User: The target is a phage protein from Lactobacillaceae, possibly a single domain, and the binder is an antibody Fv. What is the site like?

Target: MNIKVNDKEFELNFGIGFLRELDKVAGVDVQGISMGMALTRTLPALKGWDMLALINALYCATHADNPRPSYDDVANAVGSQTDKQIEKLFTDVLAELKKSPVVRFSVNKLTQN

Starting Fv: VH: QVQLQESGPGLVAPSQSLSITCTVSGFSDKHQGDNWVRQPPGKGLEWLGMIIFFGRTFYNSALKSRLSISKDNSKSQVFLKMNSLHTDDTARYYCAREYGMILDYWGQGTTLTVSS VL: DIVLTQSPASLSASVGETVTITCRASGNIEFFLAWYQQKQGKSPQLLVYYILELEDGVPSRFSGSGSGTQYSLKINSLQPEDFGSYYCQHVDISSTTFGGGTKLEIK

Modelled complex:
Amino acid sequence: MNIKVNDKEFELNFGIGFLRELDKVAGVDVQGISMGMALTRTLPALKGWDMLALINALYCATHADNPRPSYDDVANAVGSQTDKQIEKLFTDVLAELKKSPVVRFSVNKLTQN
Amino acid sequence: QVQLQESGPGLVAPSQSLSITCTVSGFSDKHQGDNWVRQPPGKGLEWLGMIIFFGRTFYNSALKSRLSISKDNSKSQVFLKMNSLHTDDTARYYCAREYGMILDYWGQGTTLTVSS
Amino acid sequence: DIVLTQSPASLSASVGETVTITCRASGNIEFFLAWYQQKQGKSPQLLVYYILELEDGVPSRFSGSGSGTQYSLKINSLQPEDFGSYYCQHVDISSTTFGGGTKLEIK
């Protein structure tokens, strides 16, 4: 999956680097220790059509691009799209997350006591 | 605190149409969508469809041809319309508000009886 | 579409017993599984969400568990107020599915 930002194509990567980036943006931090709870906040928000969750997920997925787009450039690229294009971005991101082995592994760990 | 209240006709003849209104009161900054769920007497819950905050609708595929969901944000109301009623549509109809992929607020429901 | 198969359909138990209700999913539901309690004549109420998270005010004798396609709601030390119907639920971006329900009756 790719996104276009400022007329440039960027490849999205939903692997371990994405999870690391997502924990920095959307994770829970208790007394300086990350709880690794970013997926339990981001996945429901994406499925609930939350625009900020979409922008965060797309930005975190650019972690392997060099040069990498800025957060604001990703946000502006999403904000310039039509409602139908934005709906497709949500469904495409969710589809990529569902295919990702590291996301599946992390989800399994979240369901354990 | 958010409260939901359904209102509808109660009794309708077969082949007619149903219109049920869900009135939402109270304040919440957490809102992703409003759902319609029905429950026939002595049976389980059946999801009918939903409308999300920017107006997109989704329907139970088995009922889609007979359903229409809309809303009026200025009145804080959500509407369910169902055409071509059958006696099997006799049920209690609920509206429920969604956040975080859960239905955390439910109305009391309104009973529809479809009888000739 | 995801199908949730709930078992048993009905269950009789005594106060103080431990009961387990199961929900099997036909596909990958990630962690989007919730449990609802419905007392007779009342609306459903959320008990558990994201498989194992208790809703505020729900007693700790309730617990959710599971992974993959198999999920459970456990009620330890059953109380008189716990009998009623229980439903598992999966929500996706464009749909919602309920299990068939489990009626918990006091013996």

Model: It is mostly helical, mixing hydrophobic and charged residues, with a loop carrying W49. All structures and outcomes here are computed, not measured. Numbering is sequential along each chain, rather than by an antibody convention. Each mutant is compared with the parent sequence, the best design so far, and only improvements carry forward.

User: Light-chain F31 in CDR-L1 touches target T40, L43, P44 and V107. Would F31I bind less well?

Model: Yes, less well, by prediction. No reliable pose emerges, but branched isoleucine may cover this patch poorly.

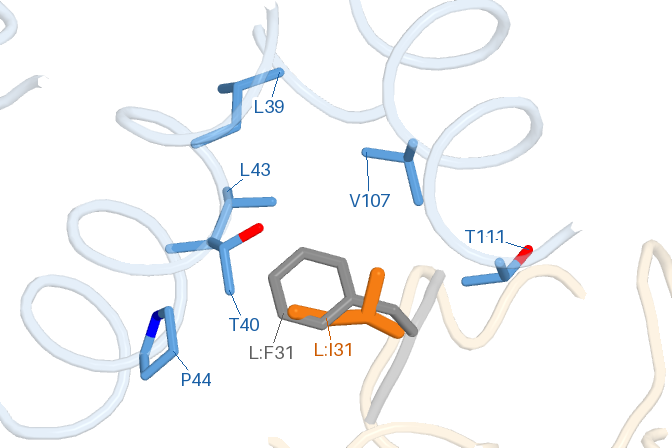
Light-chain F31I near target L43 and P44, with the old side chain gray, the new orange and target residues blue. Each close-up shows one of several predicted models, with close polar atoms joined by dashes; the text goes by what most predictions agree on, which may be fewer bonds.

User: Heavy-chain I52 in CDR-H2 rests against target W49. Does I52L give better affinity?

Model: No, poorer predicted affinity. Its placement is uncertain, though the equal size suggests that branching matters.

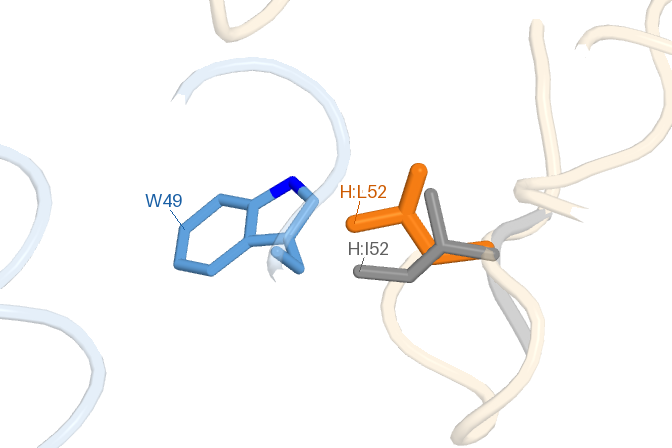
Heavy-chain I52L overlaid on the parent pose beside target W49.

User: Heavy-chain M101 in CDR-H3 contacts target P44 and K47, sharing P44 with light-chain F31. After heavy-chain M101L + light-chain F31S, how well does the Fv bind?

Model: Less well than before, in the model. There is no dependable pose, and the two effects cannot be separated here.

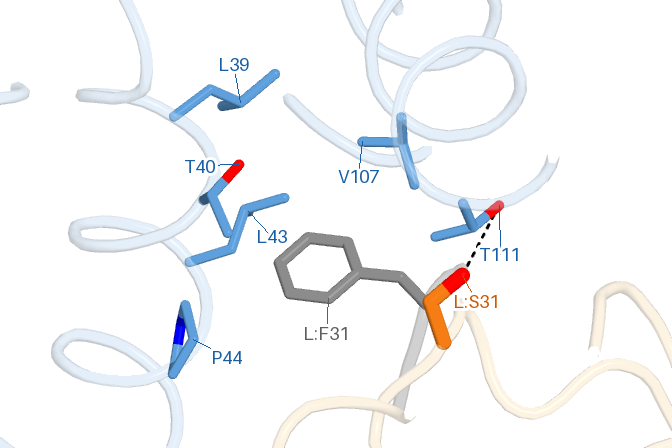
Light-chain F31S near target T40, L43 and P44.

User: Light-chain I93 in CDR-L3 touches target K47, W49 and L94, with a backbone hydrogen bond to W49. Does light-chain F31M+I93Q, which also replaces the ring against target L43, gain or lose affinity?

Model: Neither; predicted affinity is conserved. Flexible replacements might preserve some packing, but the pose is too uncertain to tell.

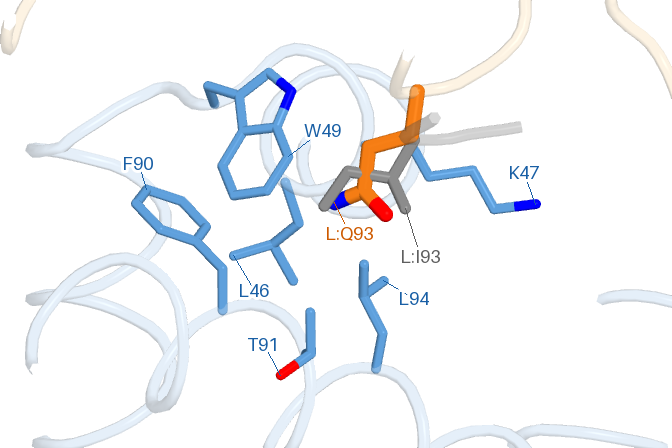
Light-chain I93Q near target K47, W49 and L94.

User: Heavy-chain F53 in CDR-H2 leans on target W49. Is binding worse or better with F53K?

Model: Worse, as modelled. The new contacts are unresolved; burying a charge here may be costly.

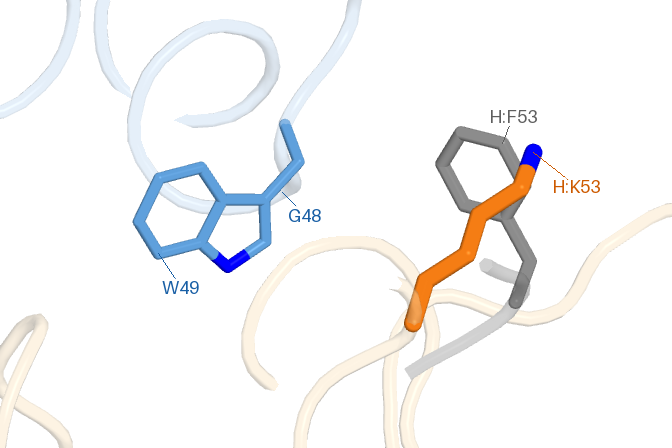
Heavy-chain F53K beside target G48 and W49.

User: Heavy-chain G33 in CDR-H1 makes no consistent target contact. Would G33L bind less well?

Model: No, it is predicted to bind better, and becomes the parent sequence. Leucine reaches target G48, plausibly filling a gap. Heavy-chain F53 and F54 gain target M51 and D83 respectively, while heavy-chain Q32 leaves target G48 and light-chain L52 leaves target T111.

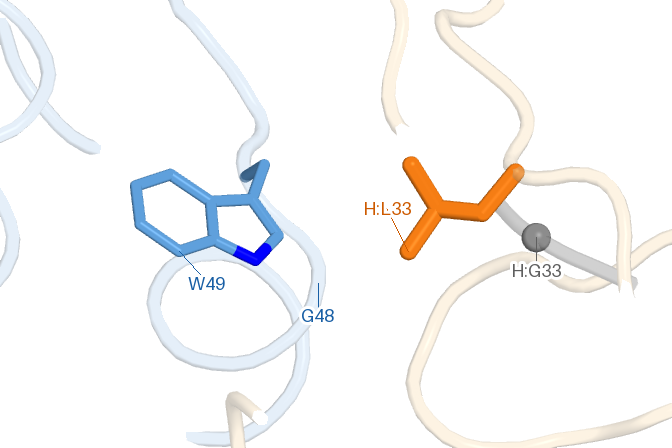
Heavy-chain G33L beside target G48 and W49.

User: Heavy-chain R56 in CDR-H2 forms a salt bridge with target E87, and light-chain I93 hydrogen-bonds to target W49. Does heavy-chain R56S + light-chain I93P improve affinity?

Model: No, computed affinity is far poorer, with no settled pose. Serine lacks the charge and proline the backbone NH, so either could be responsible.

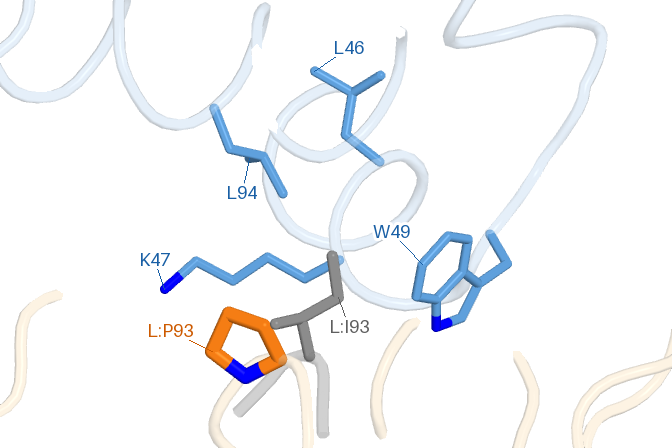
Light-chain I93P overlaid on the parent pose near target K47, W49 and L94.

User: After heavy-chain I52T replaces the isoleucine against target W49, how well does the Fv bind?

Model: Much less well, the prediction says, with uncertain geometry. Threonine keeps the branching but is smaller and polar. Together with I52L, this suggests both shape and hydrophobicity matter.

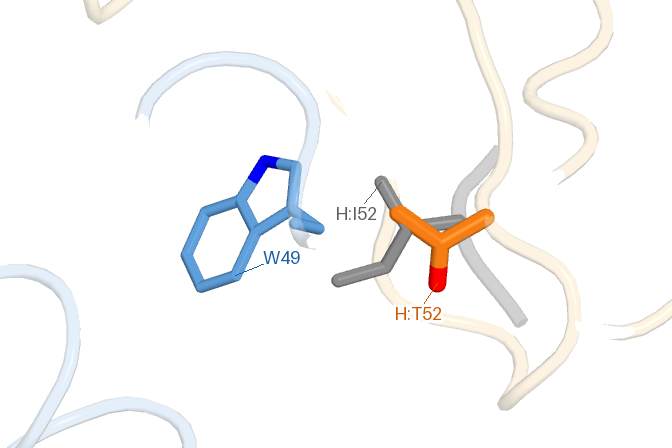
Heavy-chain I52T overlaid on the parent pose beside target W49.

User: Heavy-chain L33 touches target G48. Explain whether L33I gains or loses affinity.

Model: It loses predicted affinity. No clear pose results, but branching nearer the backbone may spoil the fit.

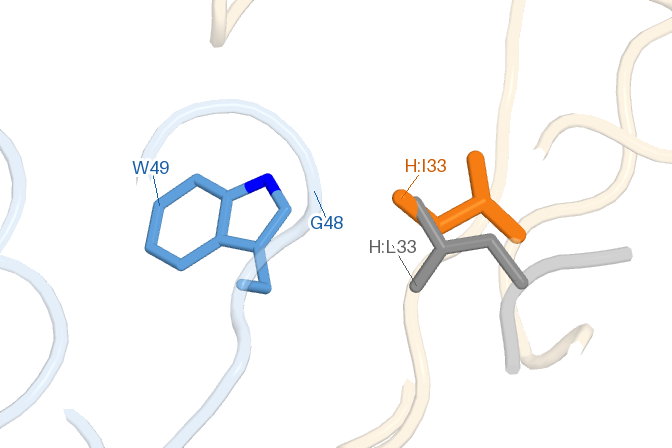
Heavy-chain L33I beside target G48 and W49.

User: Heavy-chain R56 pairs with target E87, and light-chain F31 now covers target T40, L43, P44 and L110. Is binding worse or better with heavy-chain R56N + light-chain F31R?

Model: Far worse in the model, which cannot place it reliably. Losing the salt bridge, putting charge on a hydrophobic patch, or both could explain it.

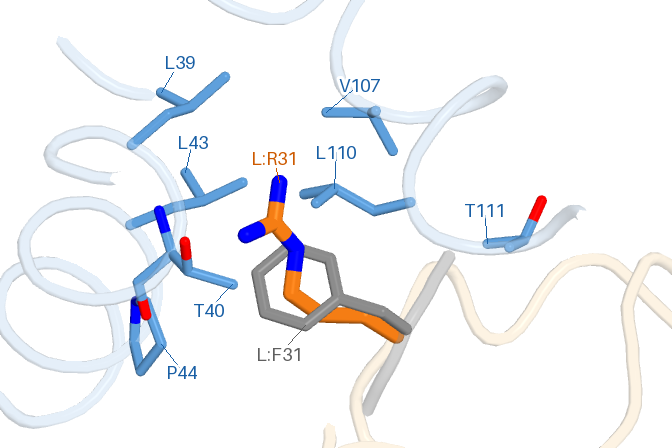
Light-chain F31R overlaid on the parent pose near target L43, P44 and L110.

User: Would light-chain F31S alone, removing the ring from that patch, bind less well?

Model: Yes, predicted binding is far weaker. Its contacts are unclear, but serine is probably too small and polar to cover the patch.

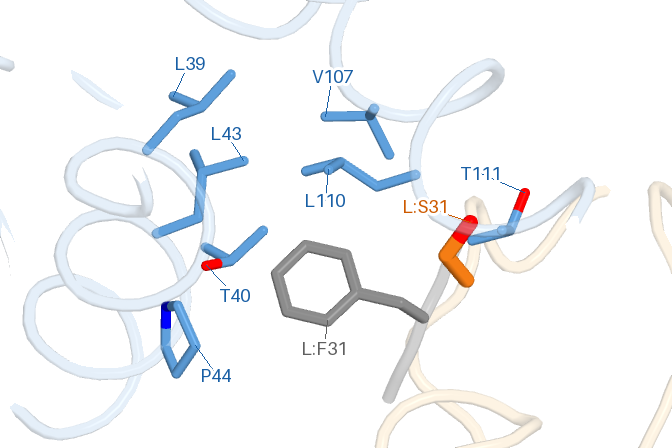
Light-chain F31S near target L43, P44 and L110.

User: Heavy-chain F54 in CDR-H2 lies against target D83 and I86. Does F54Y give better affinity?

Model: No, about equal computed affinity, so F54 stays. The pose changes and tyrosine has no persistent target contact, so the contacts do not explain the tie.

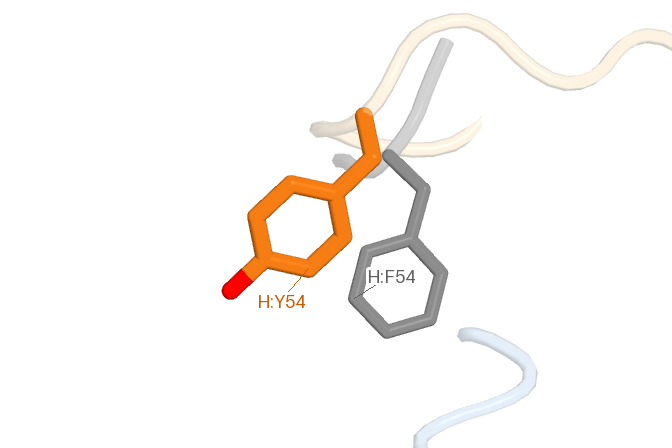
Heavy-chain F54Y with the parent overlaid on the new pose and no target residue close enough to draw.

User: Heavy-chain M101 meets target P44 and K47. After M101E, how well does the Fv bind?

Model: It is expected to bind far less well, and its pose is doubtful. Despite the nearby lysine, this spot seems to prefer nonpolar packing to a carboxylate.

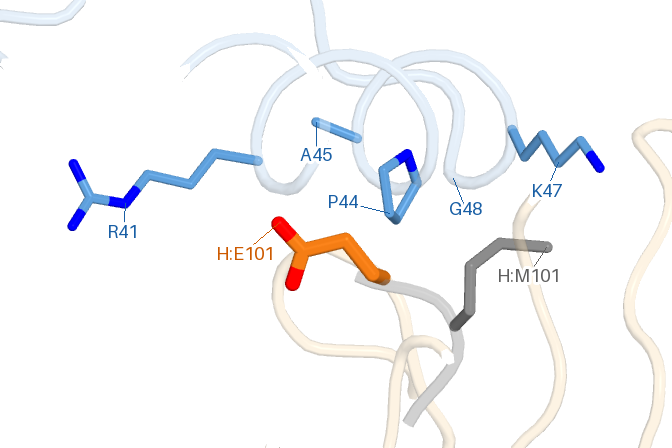
Heavy-chain M101E near target P44 and K47.

User: Heavy-chain L33 touches target G48, and light-chain I51 in CDR-L2 touches target T111. Does heavy-chain L33G + light-chain I51R gain or lose affinity?

Model: It loses a great deal of predicted affinity and has no trustworthy pose. Undoing G33L likely contributes; arginine's share is unknown.

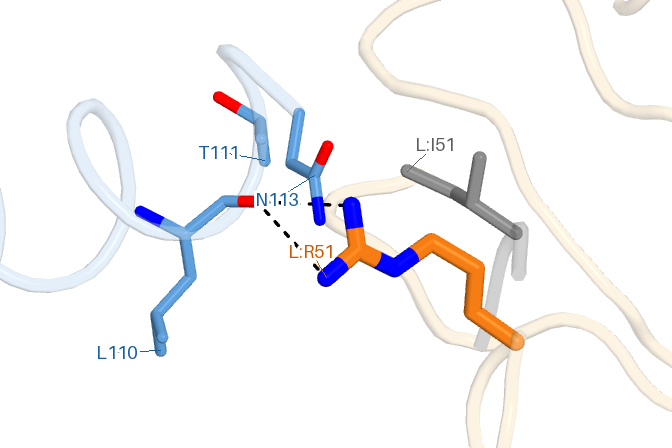
Light-chain I51R near target L110, T111 and N113.

User: Is binding worse or better with heavy-chain M101L alone, replacing the methionine against target P44 and K47?

Model: Better, by prediction, so it joins the parent sequence. Leucine keeps both contacts, and heavy-chain F54 gains target E87. A less flexible hydrophobic side chain may pack at lower cost. The earlier loss with this mutation probably came from light-chain F31S.

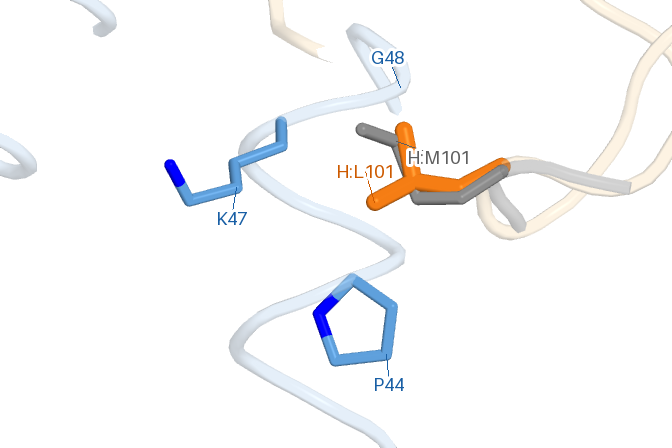
Heavy-chain M101L near target P44, K47 and G48.

User: Heavy-chain F53 now contacts target W49 and M51. Would F53Q bind less well?

Model: No, modelled binding improves, and the mutation is kept. Glutamine hydrogen-bonds to the backbone of target W49. Heavy-chain H31 gains hydrogen bonds to the target backbone at G48 and W49, and heavy-chain F54 picks up target M51. Heavy-chain L33 loses target W49, and heavy-chain Y99 its hydrogen bond to target D50. A neutral amide may satisfy this backbone without the cost of burying lysine's charge.

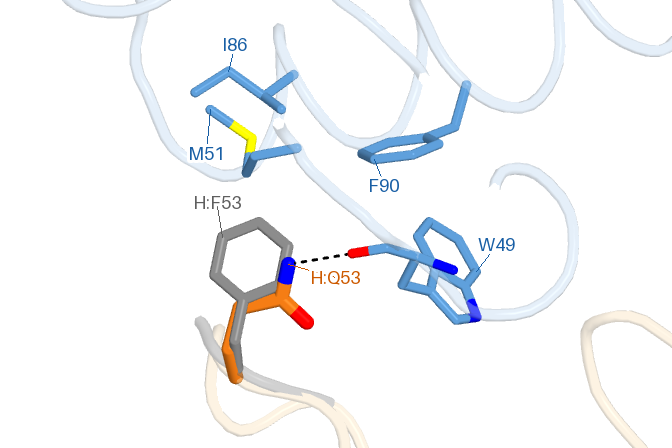
Heavy-chain F53Q near target W49 and M51.

User: Heavy-chain F54 sits among target M51, D83, I86 and E87. Does F54R give better affinity?

Model: No, far poorer predicted affinity, without a convincing pose. Ring packing apparently matters more than offering the nearby acids a positive charge.

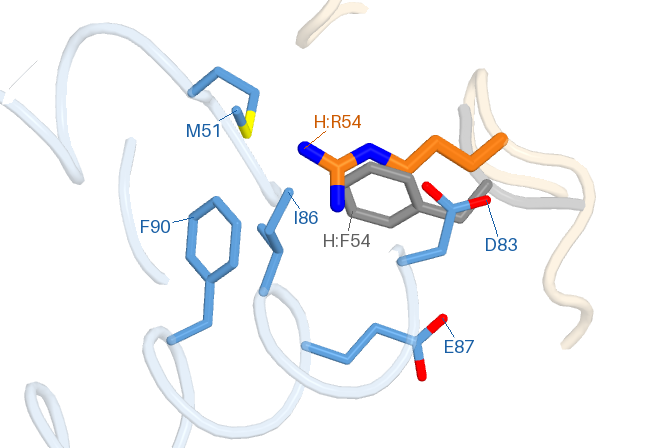
Heavy-chain F54R overlaid on the parent pose near target M51, D83, I86 and E87.

User: Heavy-chain G100 in CDR-H3 only grazes target P44, and light-chain V91 in CDR-L3 has no lasting target contact. After heavy-chain G100H + light-chain V91S, how well does the Fv bind?

Model: Far better than before, by prediction, and both are kept. Histidine lies against target P44 and A45 and hydrogen-bonds to D50, while serine makes no stable target contact. Heavy-chain L33 regains target W49, and light-chain D92 adds packing against target K47. Histidine's contacts offer a plausible reason, but neither mutation is tested alone.

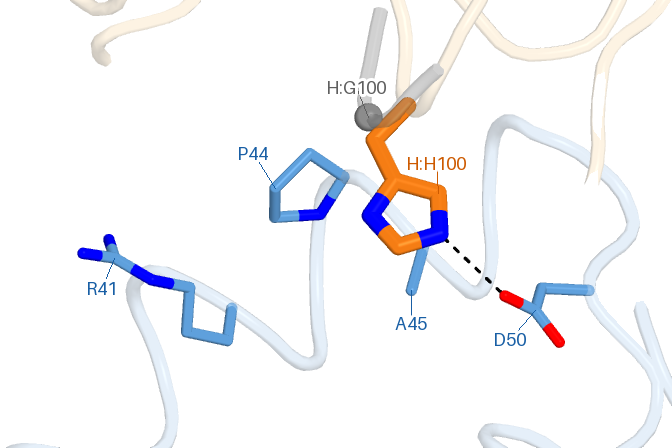
Heavy-chain G100H near target P44, A45 and D50.

User: Which design is best overall?

Model: The one with heavy-chain G33L+F53Q+G100H+M101L and light-chain V91S. It has a confidently modelled interface and is predicted to bind far better than the start.

Final Fv: VH: QVQLQESGPGLVAPSQSLSITCTVSGFSDKHQLDNWVRQPPGKGLEWLGMIIQFGRTFYNSALKSRLSISKDNSKSQVFLKMNSLHTDDTARYYCAREYHLILDYWGQGTTLTVSS VL: DIVLTQSPASLSASVGETVTITCRASGNIEFFLAWYQQKQGKSPQLLVYYILELEDGVPSRFSGSGSGTQYSLKINSLQPEDFGSYYCQHSDISSTTFGGGTKLEIK

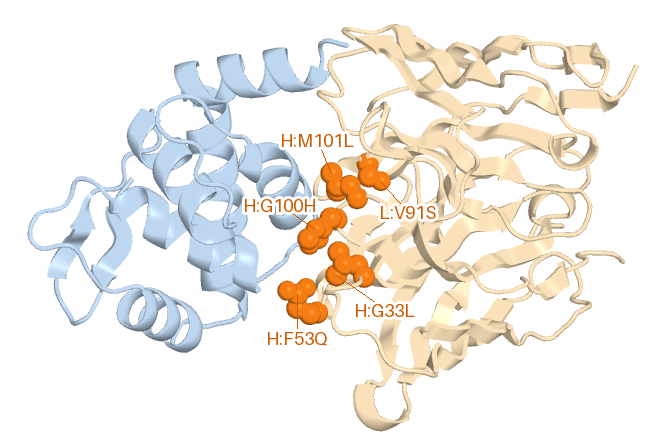
The final complex, with the target pale blue, the binder pale orange and side chains that differ from the start as orange spheres.

User: What does this target want from a binder?

Model: Around target G48 and W49, the predictions favor closely fitted hydrophobic residues, heavy-chain L33 and I52, with heavy-chain Q53 and H31 bonding to the target backbone. Around target P44, they favor a large nonpolar residue at light-chain 31, leucine at heavy-chain 101, and heavy-chain H100 together with light-chain S91. Near target I86, they favor an aromatic ring at heavy-chain 54.

Modelled salt bridges link heavy-chain R56 to target E87, and light-chain E30 and D92 to target K47, though no mutant isolates their value.

The predictions argue against swapping leucine and isoleucine at heavy-chain 33 or 52, placing small polar residues at heavy-chain 52 or light-chain 31, and adding charge at heavy-chain 53, 54 or 101, even where an opposite charge lies nearby.